Designing a minibinder for a Streptomycetaceae ATP-binding protein

A phenylalanine on a glycine-rich loop marks this site on a Streptomycetaceae ATP-binding protein, beside helices bearing leucines and charged side chains.

The target sequence, possibly one domain of the protein: MQHPPKVEDHQAYPAEALSRPQRATDARDAASGFLACLHPAPPTPTAQDLLLLVSELVTNARRHAGTVTALHLSADRRQIHVTVDDPSPAHPQDRSPDLSGGAGGFGWPMVRRLARTLTIHPQPGGGKSIHATLPR

The starting minibinder, 93 residues long: NNNGKEKLSKKEIIEILEILMKQFFAVMKQVKEKKKQLKKEGEGEKGKKTLEELLDKQTAAEYLELVMIYLLKELGLTPEQIKKFINKVYELA

Co-folded model of the target and the binder:
Amino acid sequence: MQHPPKVEDHQAYPAEALSRPQRATDARDAASGFLACLHPAPPTPTAQDLLLLVSELVTNARRHAGTVTALHLSADRRQIHVTVDDPSPAHPQDRSPDLSGGAGGFGWPMVRRLARTLTIHPQPGGGKSIHATLPR
Amino acid sequence: NNNGKEKLSKKEIIEILEILMKQFFAVMKQVKEKKKQLKKEGEGEKGKKTLEELLDKQTAAEYLELVMIYLLKELGLTPEQIKKFINKVYELA
Repeated sequence: MQHPPKVEDHQAYPAEALSRPQRATDARDAASGFLACLHPAPPTPTAQDLLLLVSELVTNARRHAGTVTALHLSADRRQIHVTVDDPSPAHPQDRSPDLSGGAGGFGWPMVRRLARTLTIHPQPGGGKSIHATLPR
Repeated sequence: NNNGKEKLSKKEIIEILEILMKQFFAVMKQVKEKKKQLKKEGEGEKGKKTLEELLDKQTAAEYLELVMIYLLKELGLTPEQIKKFINKVYELA
């Protein structure tokens, strides 16, 4: 029986998670689980930004497309990567905040402010992927 | 961070924070009402529905807190100042 190699505790290493959250709170739960797997743990402000970012992206996908087809979270040595897929080809639009219901109401302007980089990719079959990064 | 957005002025941030605080107080009032209602109803179908509503409102409060923290960072507040502000908001709710 082989022993698995020990991971060095001071070195950032790649991590990945995939889920299909349909509510902002489900997205935050997935992000919290992902964050718990990162070594070293990210600073608290980064963790808070990720929770807010996934809330906005999943709410956007639900509002515009009615469903989220994937939430992909990954980290390399420098960045945390967030990708949300939905079946709508429509690009997100700036809009006034809607704080009723409390699920995520600031919309696309908040995503643009949070993300280090932000790109939108069309998908085969008519949907889109929104890819955002945060500093690690 | 340059995603084609313009920076919010301090005045704009303060105005948004005022709106967020009012929403947070309204949500926390509902949280307190649902907690009282849940105590009266206990376990059962009514209690299950009330619990789901309570969790939804708590989820909304957490989101509003995250947005307030973000905006306070944009104002240049330190982590200690942000913690004090958020603690005060909860006290006033």

All structures and changes in binding described here are computed rather than measured.

Initially, the binder's second helix lays Tyr63, Leu66 and Tyr70 against target Leu52, while its first helix meets target Leu99 and Phe106. Each candidate is made from the running best and compared with it, and only advantageous mutations are carried forward.

V67I, in the second helix, is predicted to be damaging. Valine rests against target Phe106. An extra methyl group may crowd this spot, but the candidate yields no reliable pose to confirm that.

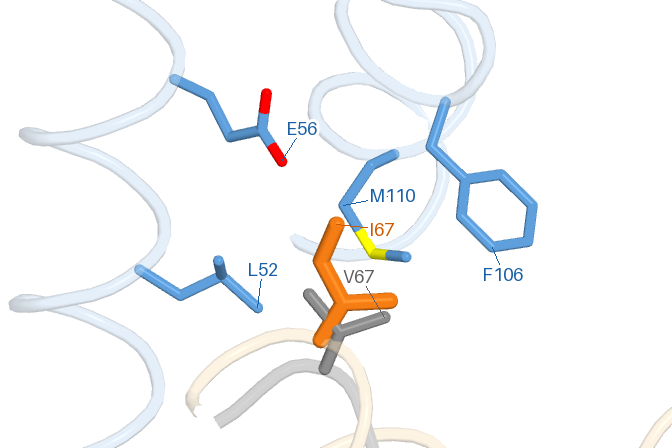
V67I, with the old side chain gray, the new one orange, and target Leu52, Glu56, Phe106 and Met110 blue. Here and below, any dashes link polar atoms that lie close in one sampled model; a bond that most other predictions lack is treated as absent in the text.

In the binder's N-terminal loop, E6K is predicted to be tolerated. Both residues hydrogen-bond to target Arg113 through their backbone, which probably explains why reversing the charge matters little.

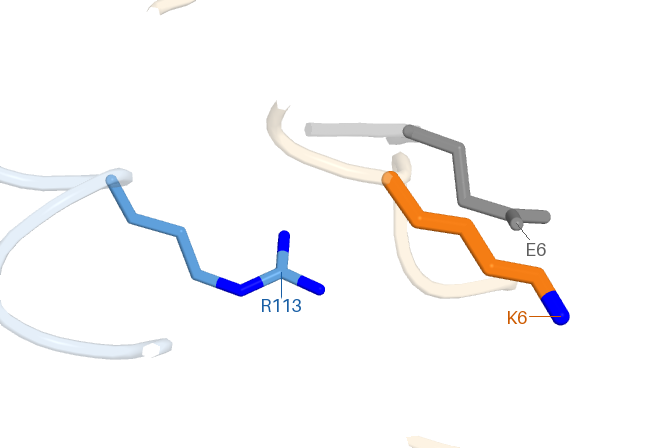
E6K beside target Arg113.

N3Q, in the same loop, is neutral in the prediction. Asparagine hydrogen-bonds to the backbone of target Arg112 and Ala115, whereas glutamine only grazes Arg112 and Arg113. Those bonds appear dispensable.

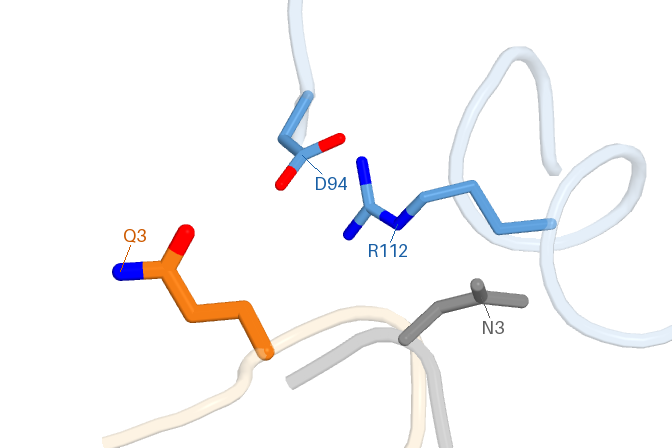
N3Q near target Asp94 and Arg112, with the old binder overlaid on the new pose.

K73R, late in the second helix, is predicted to be strongly advantageous and becomes the running best. Lysine forms a salt bridge with target Asp49. Arginine keeps it, lies against Pro45, and hydrogen-bonds to Gln48 and the Pro45 backbone. Its broad guanidinium group can serve several partners at once, a likely source of the gain. Binder Ile19 also picks up contact with target Leu99.

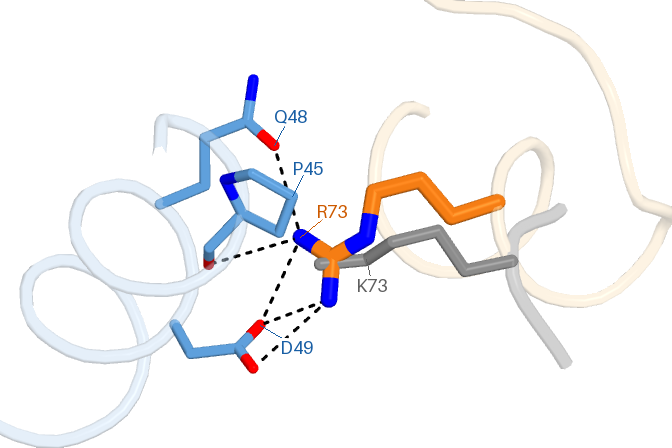
K73R with target Pro45, Gln48 and Asp49.

The prediction for V67R is damaging. Arginine retains the contact with target Phe106 and adds a salt bridge to Glu56, but the pose shifts. Hydrogen bonds from binder Thr59 to target Arg28 and from binder Tyr63 to target Phe106 disappear. As with isoleucine, a side chain larger than valine seems hard to accommodate.

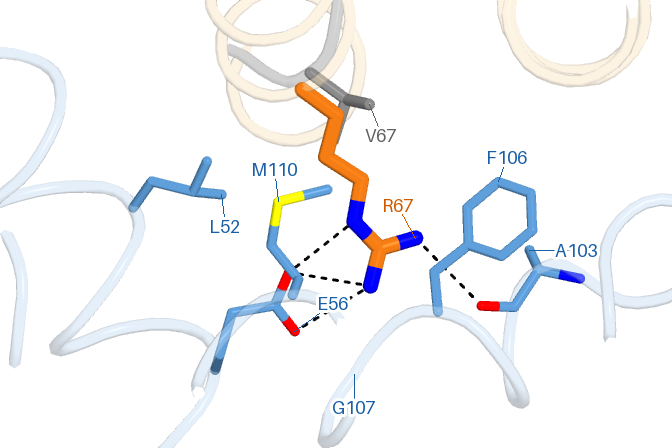
V67R among target Leu52, Glu56, Phe106 and Met110.

In the third helix, P79Q is predicted to be advantageous and joins K73R in the running best. Proline has no lasting target contact, while glutamine reaches Thr44 and hydrogen-bonds to Gln48. Its amide plausibly extends the polar network around binder Arg73. Elsewhere, binder Ile69 and Lys5 gain contacts with target Gln48 and Arg113, respectively.

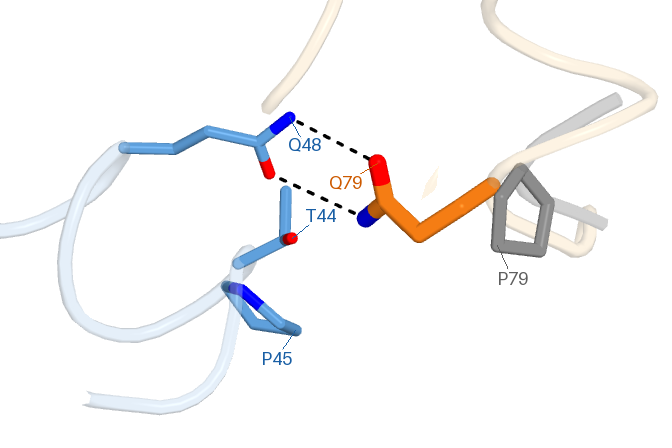
P79Q with target Thr44, Pro45 and Gln48.

R73H is expected to be severely damaging. Histidine still touches target Pro45 but gives up arginine's hydrogen bonds and the Asp49 salt bridge. Shorter and mostly uncharged, it probably lacks both the reach and the charge for this patch.

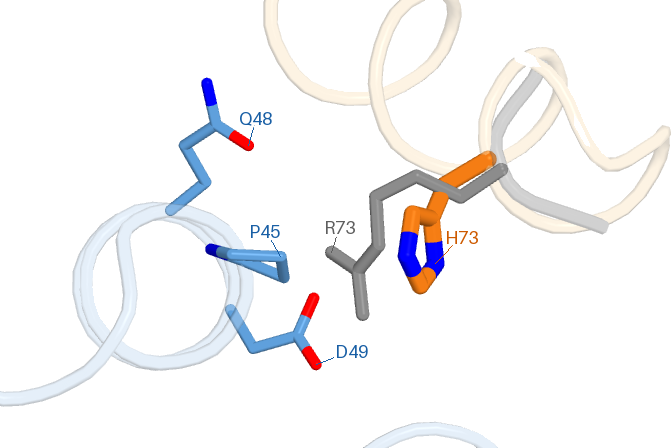
R73H beside target Pro45, Gln48 and Asp49.

Y63I, in the second helix, is predicted to be tolerated. Tyrosine contacts target Leu52, Gly104 and Gly105 and hydrogen-bonds to Glu56 and the Phe106 backbone; isoleucine meets only Ser55. New contacts from binder Thr59 to target Thr25 and binder Val67 to target Leu52 may compensate, though the contacts do not fully explain the tolerance.

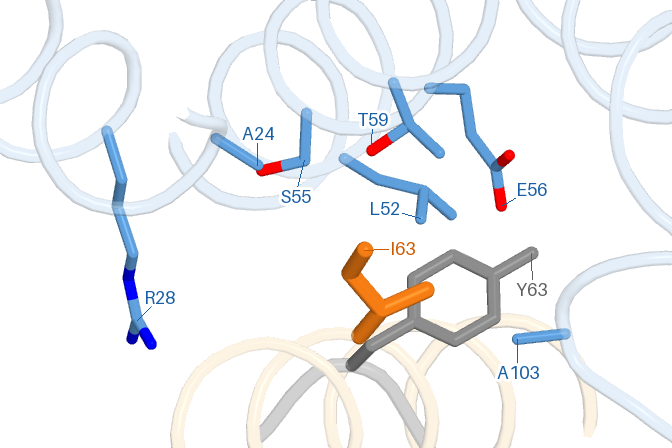
Y63I near target Arg28, Leu52, Ser55 and Glu56.

One turn earlier, T59D is predicted to be advantageous and is carried forward. Threonine touches target Thr25 and bonds through its own backbone to Arg28. Aspartate preserves both interactions, adding a salt bridge to Arg28 and hydrogen bonds to the backbone of Ala24 and Thr25. These two residues begin a target helix, where free backbone amides should suit a carboxylate. Binder Glu52 also gains a salt bridge with target Arg23.

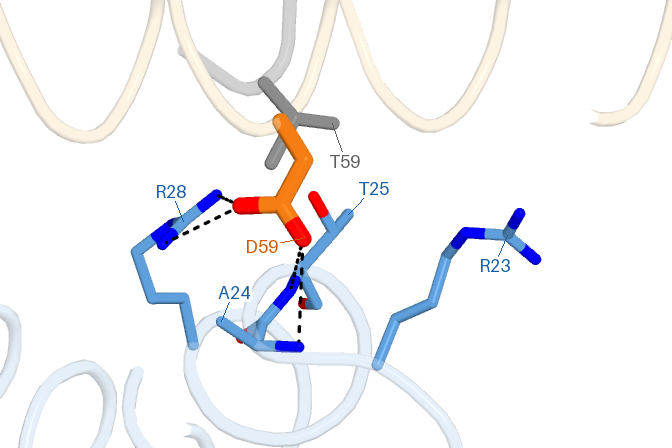
T59D with target Arg23, Ala24, Thr25 and Arg28.

Q23M, in the binder's first helix, leaves predicted binding about the same. Methionine loses glutamine's hydrogen bond to the backbone of target Leu99 but still leans on that residue, suggesting the bond adds little.

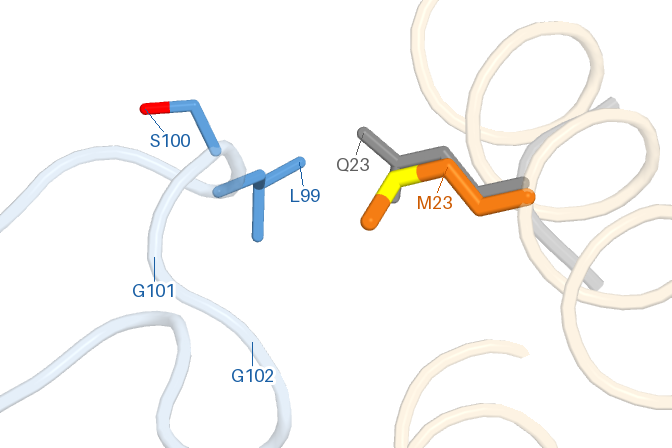
Q23M beside the target loop from Leu99 to Gly102.

Nearby, I19V is expected to be tolerated. Both side chains merely brush target Leu99, so there is presumably little packing to lose.

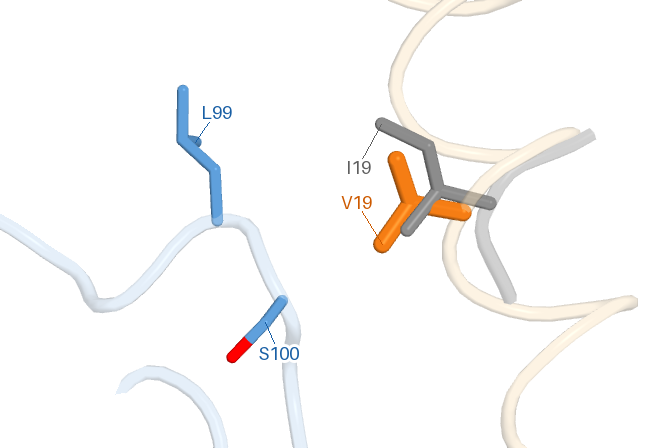
I19V near target Leu99 and Ser100.

For Q23V, the prediction is neutral. Valine gives up glutamine's hydrogen bond and close packing with target Leu99, only skimming it and Gly102. Even the packing at this position seems optional.

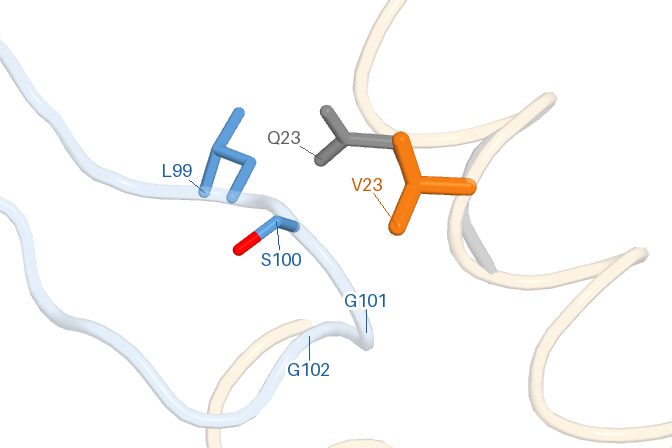
Q23V with target Leu99, Ser100, Gly101 and Gly102.

Y63T is predicted to be tolerated. Threonine trades the ring's contacts with target Leu52, Ser55, Glu56 and Phe106 for a hydrogen bond to Arg28. Together with the isoleucine candidate, this suggests that position 63 needs no aromatic ring, however well connected tyrosine looks.

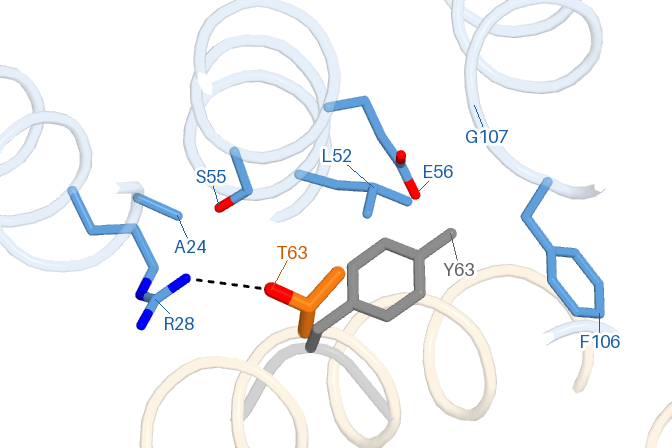
Y63T among target Arg28, Leu52, Ser55, Glu56 and Phe106.

N3K makes no appreciable difference to predicted binding. Asparagine has no stable target contact in the running best, and lysine finds none either.

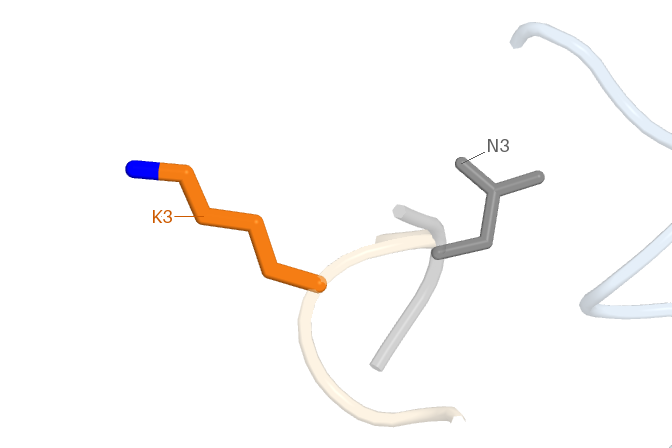
N3K, with the old binder overlaid on the new pose and no target residue close enough to draw.

In the first helix, L20Y is modelled as tolerated. Tyrosine sits against target Phe106 as leucine does, and binder Leu71 joins in, while binder Gln23 loses its hydrogen bond to target Leu99. Either side chain apparently supplies enough nonpolar surface.

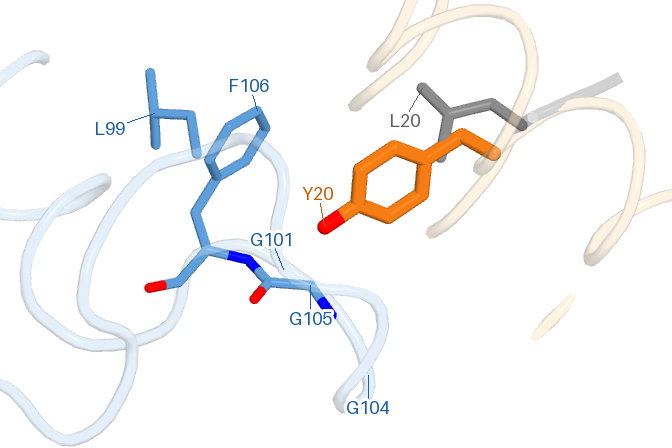
L20Y near target Leu99, Gly104, Gly105 and Phe106.

D59V is predicted to be highly damaging. Valine touches target Thr25 and Ala103, but its nonpolar side chain can neither bond to the start of the helix nor pair with the charge of Arg28. Binder Glu52 and Leu55 also let go of target Arg23. The loss of this largely polar network probably accounts for the drop.

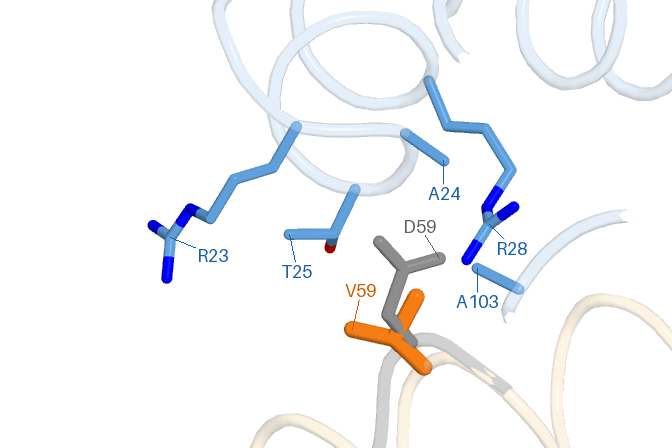
D59V with target Arg23, Ala24, Thr25, Arg28 and Ala103.

L66G, in the second helix, is computed to be damaging. Leucine nestles against target Leu51 and Leu52, whereas glycine scarcely reaches Leu52. Removing the side chain likely leaves this hydrophobic patch uncovered, and glycine may also loosen the helix.

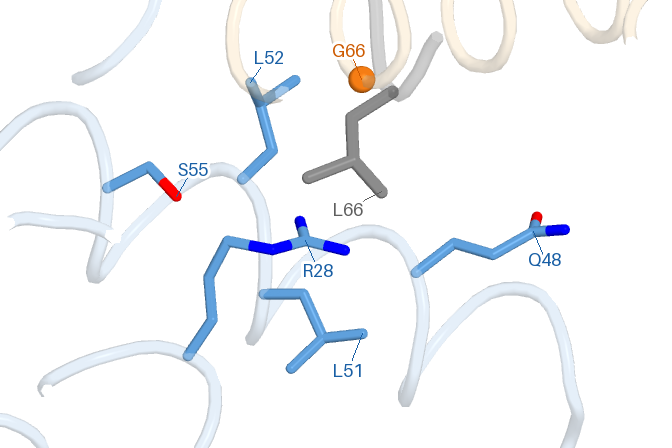
L66G beside target Gln48, Leu51, Leu52 and Ser55.

The prediction for D59W is damaging. Tryptophan spreads over target Ala24, Thr25, Arg28 and Ser55 without aspartate's hydrogen bonds or salt bridge. Broader packing may explain why it costs less than valine, but seems a poor substitute for the carboxylate.

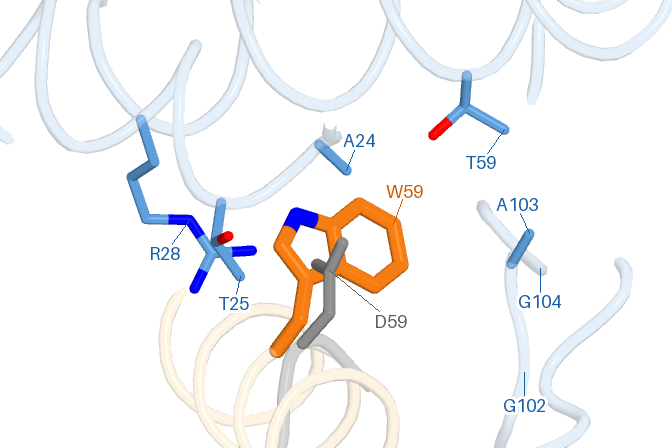
D59W near target Ala24, Thr25, Arg28 and Ala103.

The best design overall carries T59D/K73R/P79Q. Its interface is modelled with confidence, and it is predicted to bind far better than the start.

Its sequence: NNNGKEKLSKKEIIEILEILMKQFFAVMKQVKEKKKQLKKEGEGEKGKKTLEELLDKQDAAEYLELVMIYLLRELGLTQEQIKKFINKVYELA

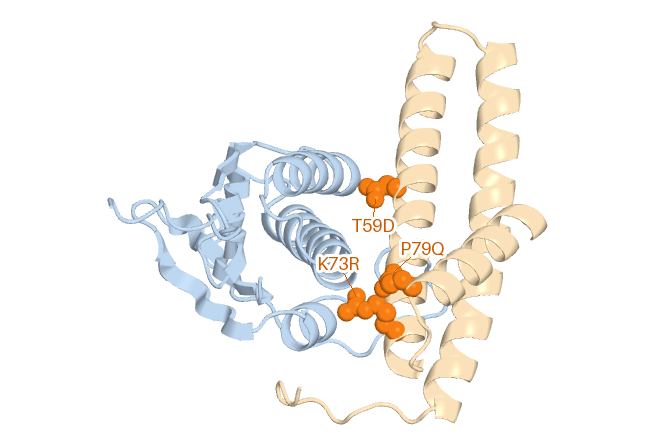
The final complex, with the target pale blue, the binder pale orange and the side chains that differ from the start as orange spheres.

For this target, the predictions favor a binder helix with a hydrophobic middle and a polar anchor on either side. On one side, binder Asp59 caps the target helix at Ala24 and Thr25 and pairs with Arg28, while binder Glu52, Asp56 and Glu62 add salt bridges to target Arg23 or Arg28. On the other, binder Arg73 engages target Pro45, Gln48 and Asp49, supported by the amide of binder Gln79. Between them, binder Leu66 covers target Leu51 and Leu52, and compact binder Val67 meets target Phe106. Binder Tyr70 lies on target Leu52, Met110 and Leu114, though no candidate tests it.

Binder positions 3, 6, 19, 20, 23 and 63 accept the substitutions tried, with no predicted gain. The predictions disfavor hydrophobic replacements at 59, glycine at 66, side chains larger than valine at 67, and histidine at 73.